# A nanobody against a Burkholderiales response regulator

A glutamine on a helix of the target lay between the CDR1 and CDR2 loops of the starting nanobody, while CDR3 paired with a nearby strand. The target was a response regulator transcription factor from Burkholderiales, possibly a single domain of it. All structures and binding changes described here were computed, not observed.

Target sequence: MPPAYRIAVVESDDLMRQLIVQWLAEAGHTVTVAQPGTLAGLQVDLVIANVSSPRSAAPLVRRLKALQHVPLIVLSARLGRGQGTSAPLIGQLGAAAVLPKPFTHGELMQAVETAMG

Starting nanobody: QVQLVESGGGLVQAGGSLRLSCAASGRTSSIYVMGWFRQAPGKEREIVGAIFWLTGSTYYADSVRGRVTISRDYAQNTVYLQMNSLKPEDTAVYYCAAISGGEVGPYKSPESYNYWGQGTQVTVSS

The predicted pose of the binder on its target:
Amino acid sequence: MPPAYRIAVVESDDLMRQLIVQWLAEAGHTVTVAQPGTLAGLQVDLVIANVSSPRSAAPLVRRLKALQHVPLIVLSARLGRGQGTSAPLIGQLGAAAVLPKPFTHGELMQAVETAMG
Amino acid sequence: QVQLVESGGGLVQAGGSLRLSCAASGRTSSIYVMGWFRQAPGKEREIVGAIFWLTGSTYYADSVRGRVTISRDYAQNTVYLQMNSLKPEDTAVYYCAAISGGEVGPYKSPESYNYWGQGTQVTVSS
Repeated sequence: MPPAYRIAVVESDDLMRQLIVQWLAEAGHTVTVAQPGTLAGLQVDLVIANVSSPRSAAPLVRRLKALQHVPLIVLSARLGRGQGTSAPLIGQLGAAAVLPKPFTHGELMQAVETAMG
Repeated sequence: QVQLVESGGGLVQAGGSLRLSCAASGRTSSIYVMGWFRQAPGKEREIVGAIFWLTGSTYYADSVRGRVTISRDYAQNTVYLQMNSLKPEDTAVYYCAAISGGEVGPYKSPESYNYWGQGTQVTVSS
């Protein structure tokens, strides 16, 4: 049986959020929809968070510093699979992976497996 | 904020079929999972199956696998439970339930569901 994780999802786009949550829940994970301001109060194994701009990243960075050693998957339409304009910030966040939008179910599941791995 | 209304229960002979419906209303845009549960007298409430609202993926408990089908009508915010080859052991109150809002716990557990219908009785006679 694959392990089940507690996963926080930070994504403001309703359709994308619903899809991510449903894919993760279907895989057996417990999923909490979160905001950057609520992350510090959660006990989770993994954070999956959208980073669409440097401005949106700052509150996330602050909250993630309170979550010691929790892996982070960054979702972004503005970041390529290689280095991009947010690469130094992603390094500061200690991201386990960057998942460019759009992504498939399989790509999301692989990113989770790699981050927890 | 989500209301669920089941219908379609009744008396049916063993070997027969029955289709239950669950109409969802209210703030349905935040529904993640719809589940069907049943509770026989003196027994705990158990999952029959579930459907993921956006993706359409389904789960069926082993006790009913191959005999039930869950489907949805997206336009009418309605899910269905088609039950075939019914047995007296299927006699129970059947409940529609939803996981909606900010936390999606294990979908096989009744405790994960925050909205419940009133239930509809299914009685299977020999």

That glutamine was target Q22. Numbering runs sequentially along each chain and follows no antibody scheme. Mutations always belong to the binder, and each candidate was compared with the working design, the best so far.

## 1. F52→M, G102→M and Y107→W

In CDR2, F52 rested on target Q22, A25 and E26. In CDR3, G102 shared a backbone hydrogen bond with target V33, and Y107 grazed target A25 and E26. Together the mutations were predicted to stabilize the complex and were carried forward. M52 kept Q22 and E26, M102 added packing on V33, and W107 lay against A25, hydrogen-bonding to its backbone. The added CDR3 contacts may explain the gain, although no mutation was isolated.

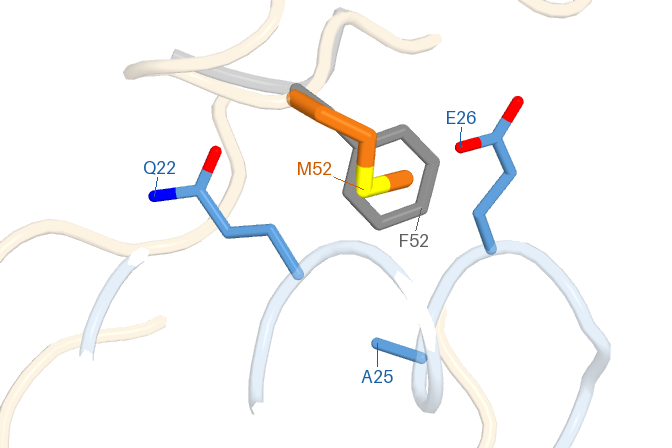
F52→M beside target Q22, A25 and E26, with the old side chain gray, the new one orange and target residues blue. These views use one predicted model apiece and draw its polar contacts as dashes; the discussion ignores those that don't recur across predictions.

## 2. Y32→I and L54→K

Y32 in CDR1 covered target Q18, V21 and Q22. L54 in CDR2 lay on target Q18 and L19, its backbone bonded to Q22. The pair was predicted to destabilize the complex severely. No reliable pose emerged; losing the ring or placing a charge beside L19 could each have been costly.

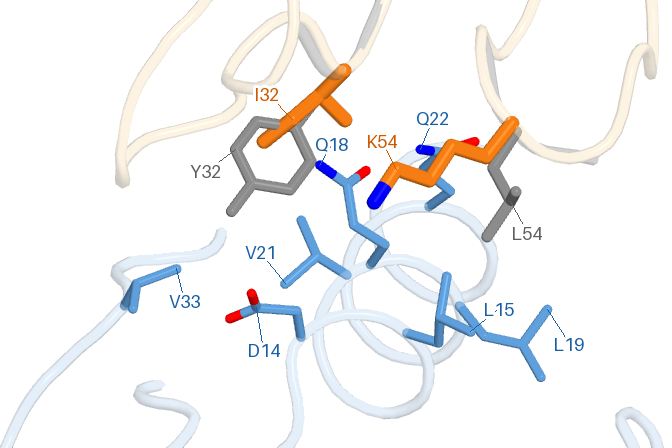
L54→K and Y32→I, overlaid on the earlier pose, near target L15, Q18, L19, V21 and Q22.

## 3. M52→L and G105→S

M52 touched target Q22 and E26, while G105 in CDR3 brushed target T30. These mutations were predicted to destabilize the complex greatly. Yet L52 kept the same partners and S105 packed on T30, so the contacts did not explain the loss.

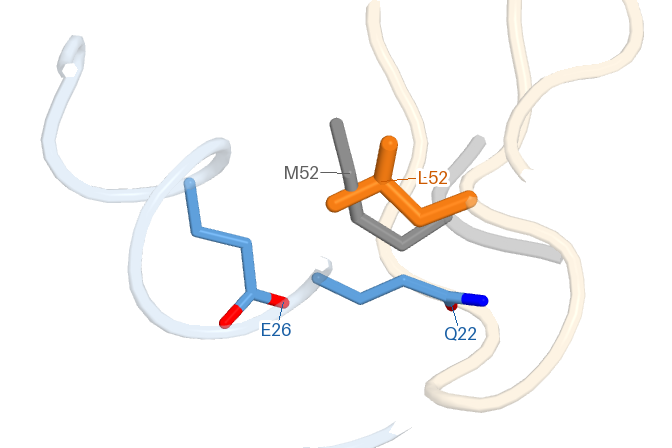
M52→L beside target Q22 and E26.

## 4. M102→G and W107→F

M102 packed on target V33, and W107 bonded to the backbone of target A25. Replacing both was predicted to destabilize the complex. G102 retained only its backbone bond, while F107 touched A25 and E26 but lacked the indole NH to donate a hydrogen bond. Either loss could have mattered.

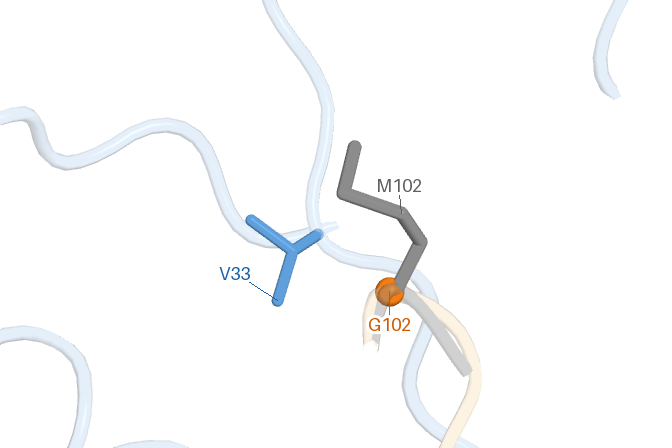
M102→G beside target V33.

## 5. M52→N, M102→L and W107→L

These mutations replaced the side chains lying on target Q22 and E26, V33, and A25, respectively. A large destabilization was predicted. Without a dependable pose, the cause could not be assigned among them.

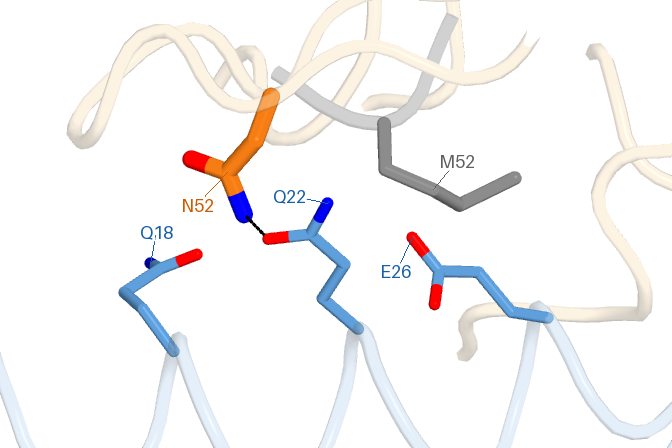
M52→N near target Q18, Q22 and E26.

## 6. T55→V

T55 in CDR2 held target Q22 through a backbone hydrogen bond. Valine was predicted to stabilize the complex and entered the working design. It kept that bond and added packing on target Q22 and W23. Exchanging a hydroxyl for a methyl preserved the branched shape and probably suited the nonpolar tryptophan ring better.

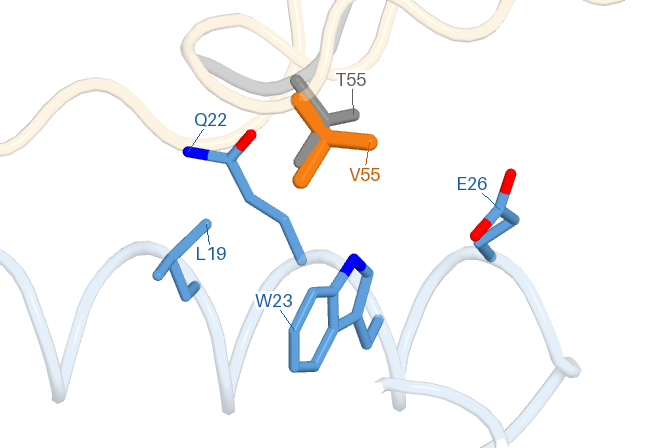
T55→V among target L19, Q22, W23 and E26.

## 7. S57→M

S57 in CDR2 hydrogen-bonded to target E26. Methionine was predicted to destabilize the complex markedly, and no credible pose was found. A longer side chain without a hydroxyl was presumably a poor partner for the carboxylate.

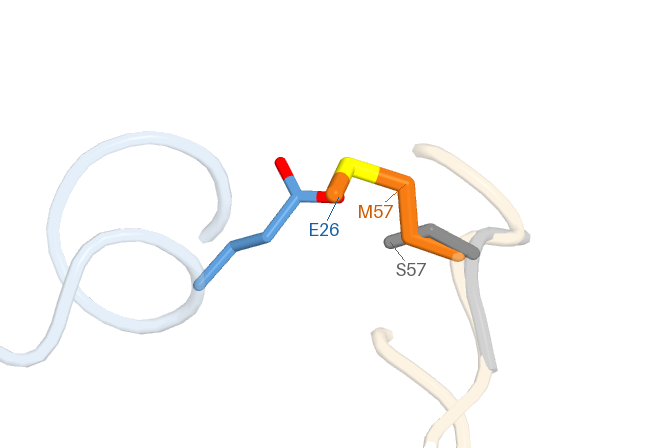
S57→M, overlaid on the earlier pose, near target E26.

## 8. Y32→H

Y32 spanned target Q18, V21 and Q22. Histidine was predicted to be strongly destabilizing. It only skimmed target Q18 and V33, and the pose shifted: binder L54 and V55 formed backbone bonds to Q18 as binder S29 and I31 lost theirs. The smaller, more polar ring apparently could not hold the nanobody in place.

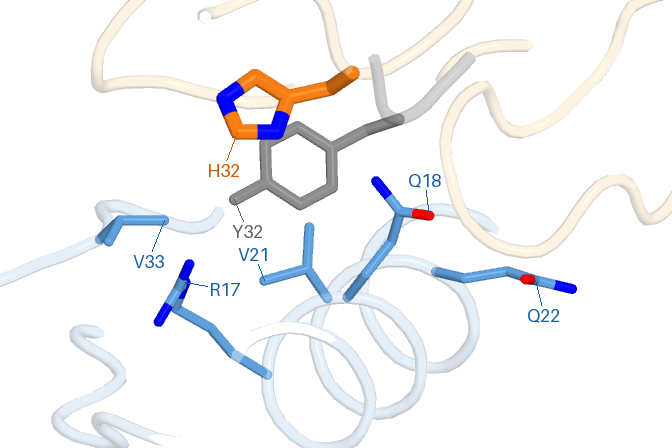
Y32→H near target R17, Q18, V21, Q22 and V33.

## 9. S57→Q and V104→L

S57 bonded to target E26, while V104 in CDR3 touched target V21 and paired backbones with target V31. The candidate was predicted to destabilize the complex sharply and had no trustworthy pose. Both side chains grew, so crowding at either was plausible.

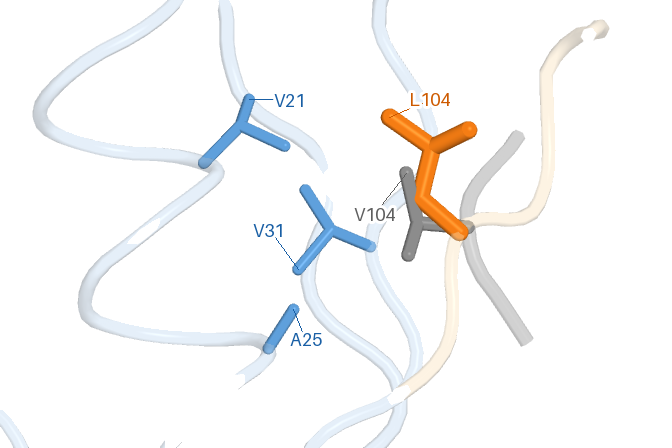
V104→L near target V21, A25 and V31.

## 10. S30→N, L54→M and G105→S

S30 in CDR1 and G105 lightly touched target Q18 and T30, respectively. L54 lay on target Q18 and L19 and bonded to Q22. The combination was predicted to destabilize the complex considerably. N30 had no steady contact, S105 grazed target A25 and T30, and M54 packed on target L15 and Q18. Losing L19 and the Q22 bond may have contributed.

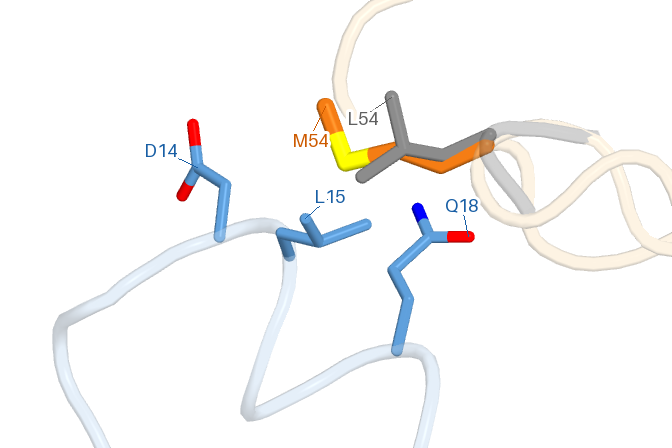
L54→M near target D14, L15 and Q18, with the old binder overlaid on the new pose.

## 11. S29→Q and Y32→V

S29 in CDR1 made a backbone bond to target Q18, beside the patch covered by Y32. The predicted result was a greatly destabilized complex. Q29 lost steady contact, V32 reached only Q18, and binder W53 lost its bond to target Q22. New contacts elsewhere did not compensate, perhaps because valine was too short to span the helix surface.

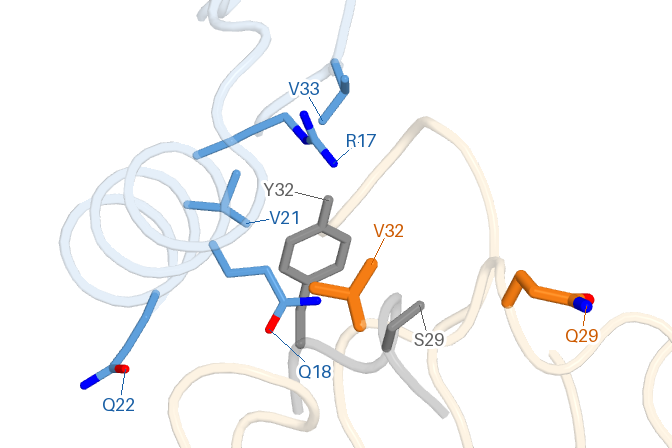
Y32→V and S29→Q near target R17, Q18, V21, Q22 and V33.

## 12. S29→K, S57→V and P106→A

S29 and S57 bonded to target Q18 and E26, respectively, and P106 in CDR3 brushed target T30. Changing all three was predicted to destabilize the complex heavily. The pose was unresolved, leaving the lost S57 hydroxyl as only one possible cause.

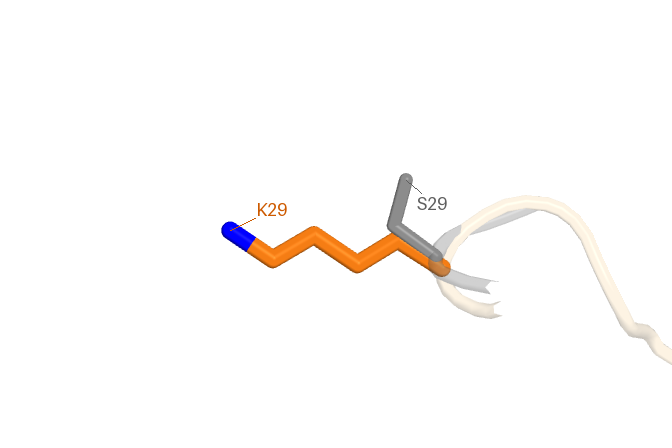
S29→K, overlaid on the earlier pose, with no target residue close enough to draw.

## 13. I31→P and V33→I

In CDR1, I31 made a backbone bond to target Q18, whereas binder V33 had no steady contact. The pair was predicted to stabilize the complex and was retained. P31 only grazed target Q18 and Q22, and I33 grazed target A25. However, binder S30 replaced S29 in bonding to Q18, and binder E103 gained packing and a hydrogen bond with target T32. The benefit was probably indirect, perhaps from proline restricting the loop, though the mutations were not separated.

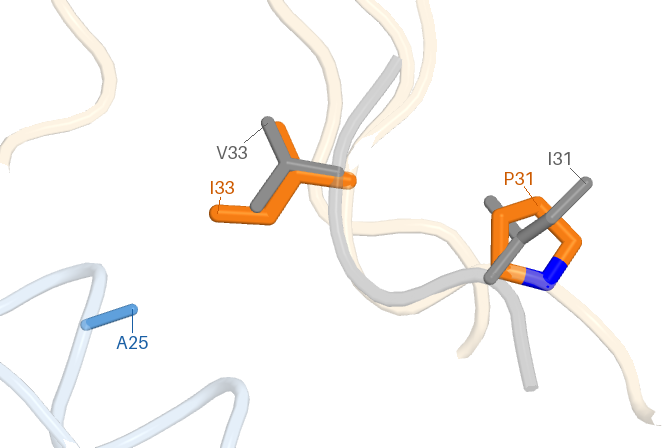
I31→P and V33→I near target A25.

## 14. Y32→Q

Y32 now hydrogen-bonded to target R17 and, through its backbone, to Q22, besides covering Q18, V21 and Q22. Glutamine was predicted to destabilize the complex severely. It made only a backbone bond to Q18, and the pose shifted, breaking the bonds from binder S30 to Q18 and W53 to Q22. Polarity alone seemingly could not replace the broad ring.

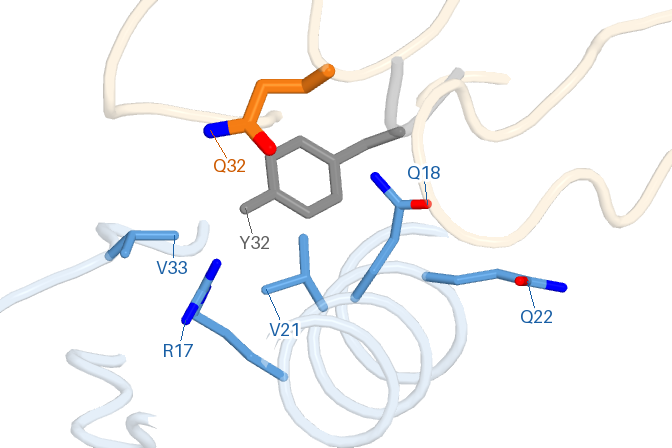
Y32→Q near target R17, Q18, V21, Q22 and V33.

## 15. S30→G and L54→G

S30 bonded to target Q18, and L54 now lay on target L15 and L19. A strong destabilization was predicted for the two glycines. G30 lost steady contact, G54 kept only its backbone bond to target Q22, and binder E103 and P106 released target T32 and T30. Lost hydrophobic packing and looser loops were both plausible causes.

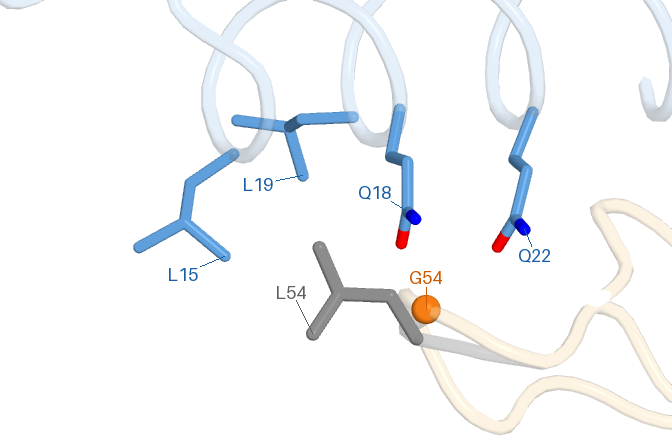
L54→G near target L15, Q18, L19 and Q22.

## 16. Y32→D

Y32 reached from target R17 across Q18, V21 and Q22. Aspartate was predicted to destabilize the complex greatly and yielded no convincing pose. Although it might have paired with R17, it was probably too short and polar to cover V21.

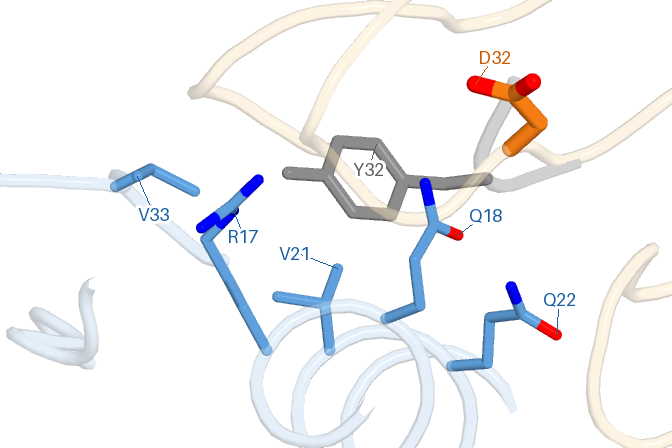
Y32→D, overlaid on the earlier pose, near target R17, Q18, V21, Q22 and V33.

## 17. S30→T, M52→A and W107→F

S30 bonded to target Q18, M52 touched target Q22 and E26, and W107 held target A25. This candidate was predicted to destabilize the complex sharply. No reliable pose was obtained, but reduced packing at position 52 or the missing indole NH could have contributed.

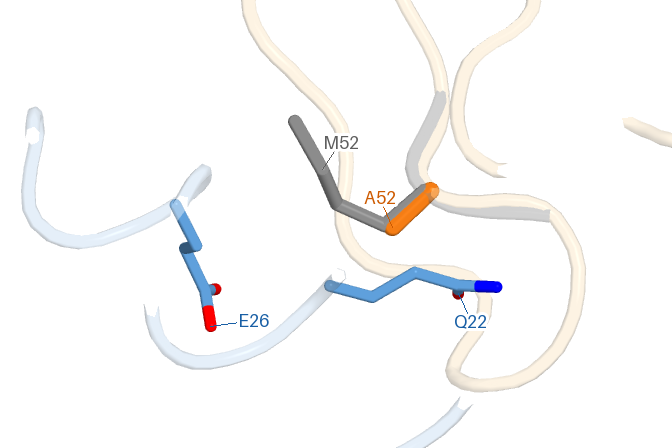
M52→A, overlaid on the earlier pose, near target Q22 and E26.

## What the target wanted from a binder

Candidate 13 was the best overall, carrying I31→P, V33→I, F52→M, T55→V, G102→M and Y107→W. Its modelled interface was confident, and its complex was predicted to be far more stable than the starting one.

Final nanobody: QVQLVESGGGLVQAGGSLRLSCAASGRTSSPYIMGWFRQAPGKEREIVGAIMWLVGSTYYADSVRGRVTISRDYAQNTVYLQMNSLKPEDTAVYYCAAISGMEVGPWKSPESYNYWGQGTQVTVSS

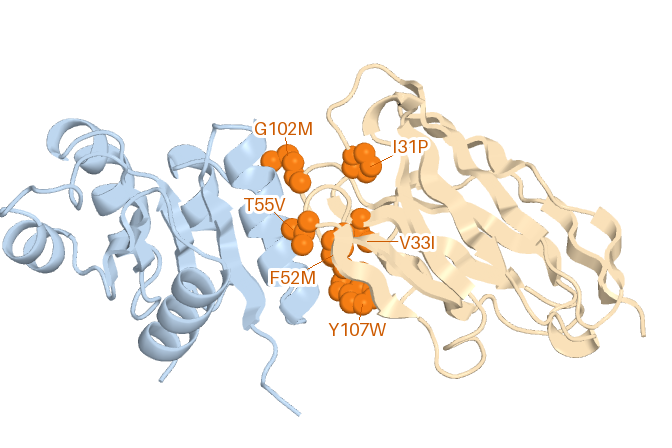
The final complex, with the target pale blue, the binder pale orange and side chains differing from the start as orange spheres.

On the helix, the predictions favored backbone hydrogen bonds to target Q22 from binder Y32, W53, L54 and V55, and to target Q18 from S30. Single mutations gave the clearest side-chain preferences: tyrosine at binder position 32 to span target R17 to Q22, nonpolar valine at 55 against target W23, and serine at 57, probably as a small donor to target E26.

Along the strand, the favored design paired the backbones of binder M102 and V104 with target V33 and V31, while E103 and P106 met target T32 and T30. Support for M52 on target Q22 and E26, L54 on L15 and L19, W107 on A25, and P31 with I33 came only from combined mutations.

The predictions argued against smaller replacements for binder Y32 and against enlarging S57 or removing its hydroxyl. Less certainly, they disfavored replacing L54, shrinking W107 or putting serine at position 105.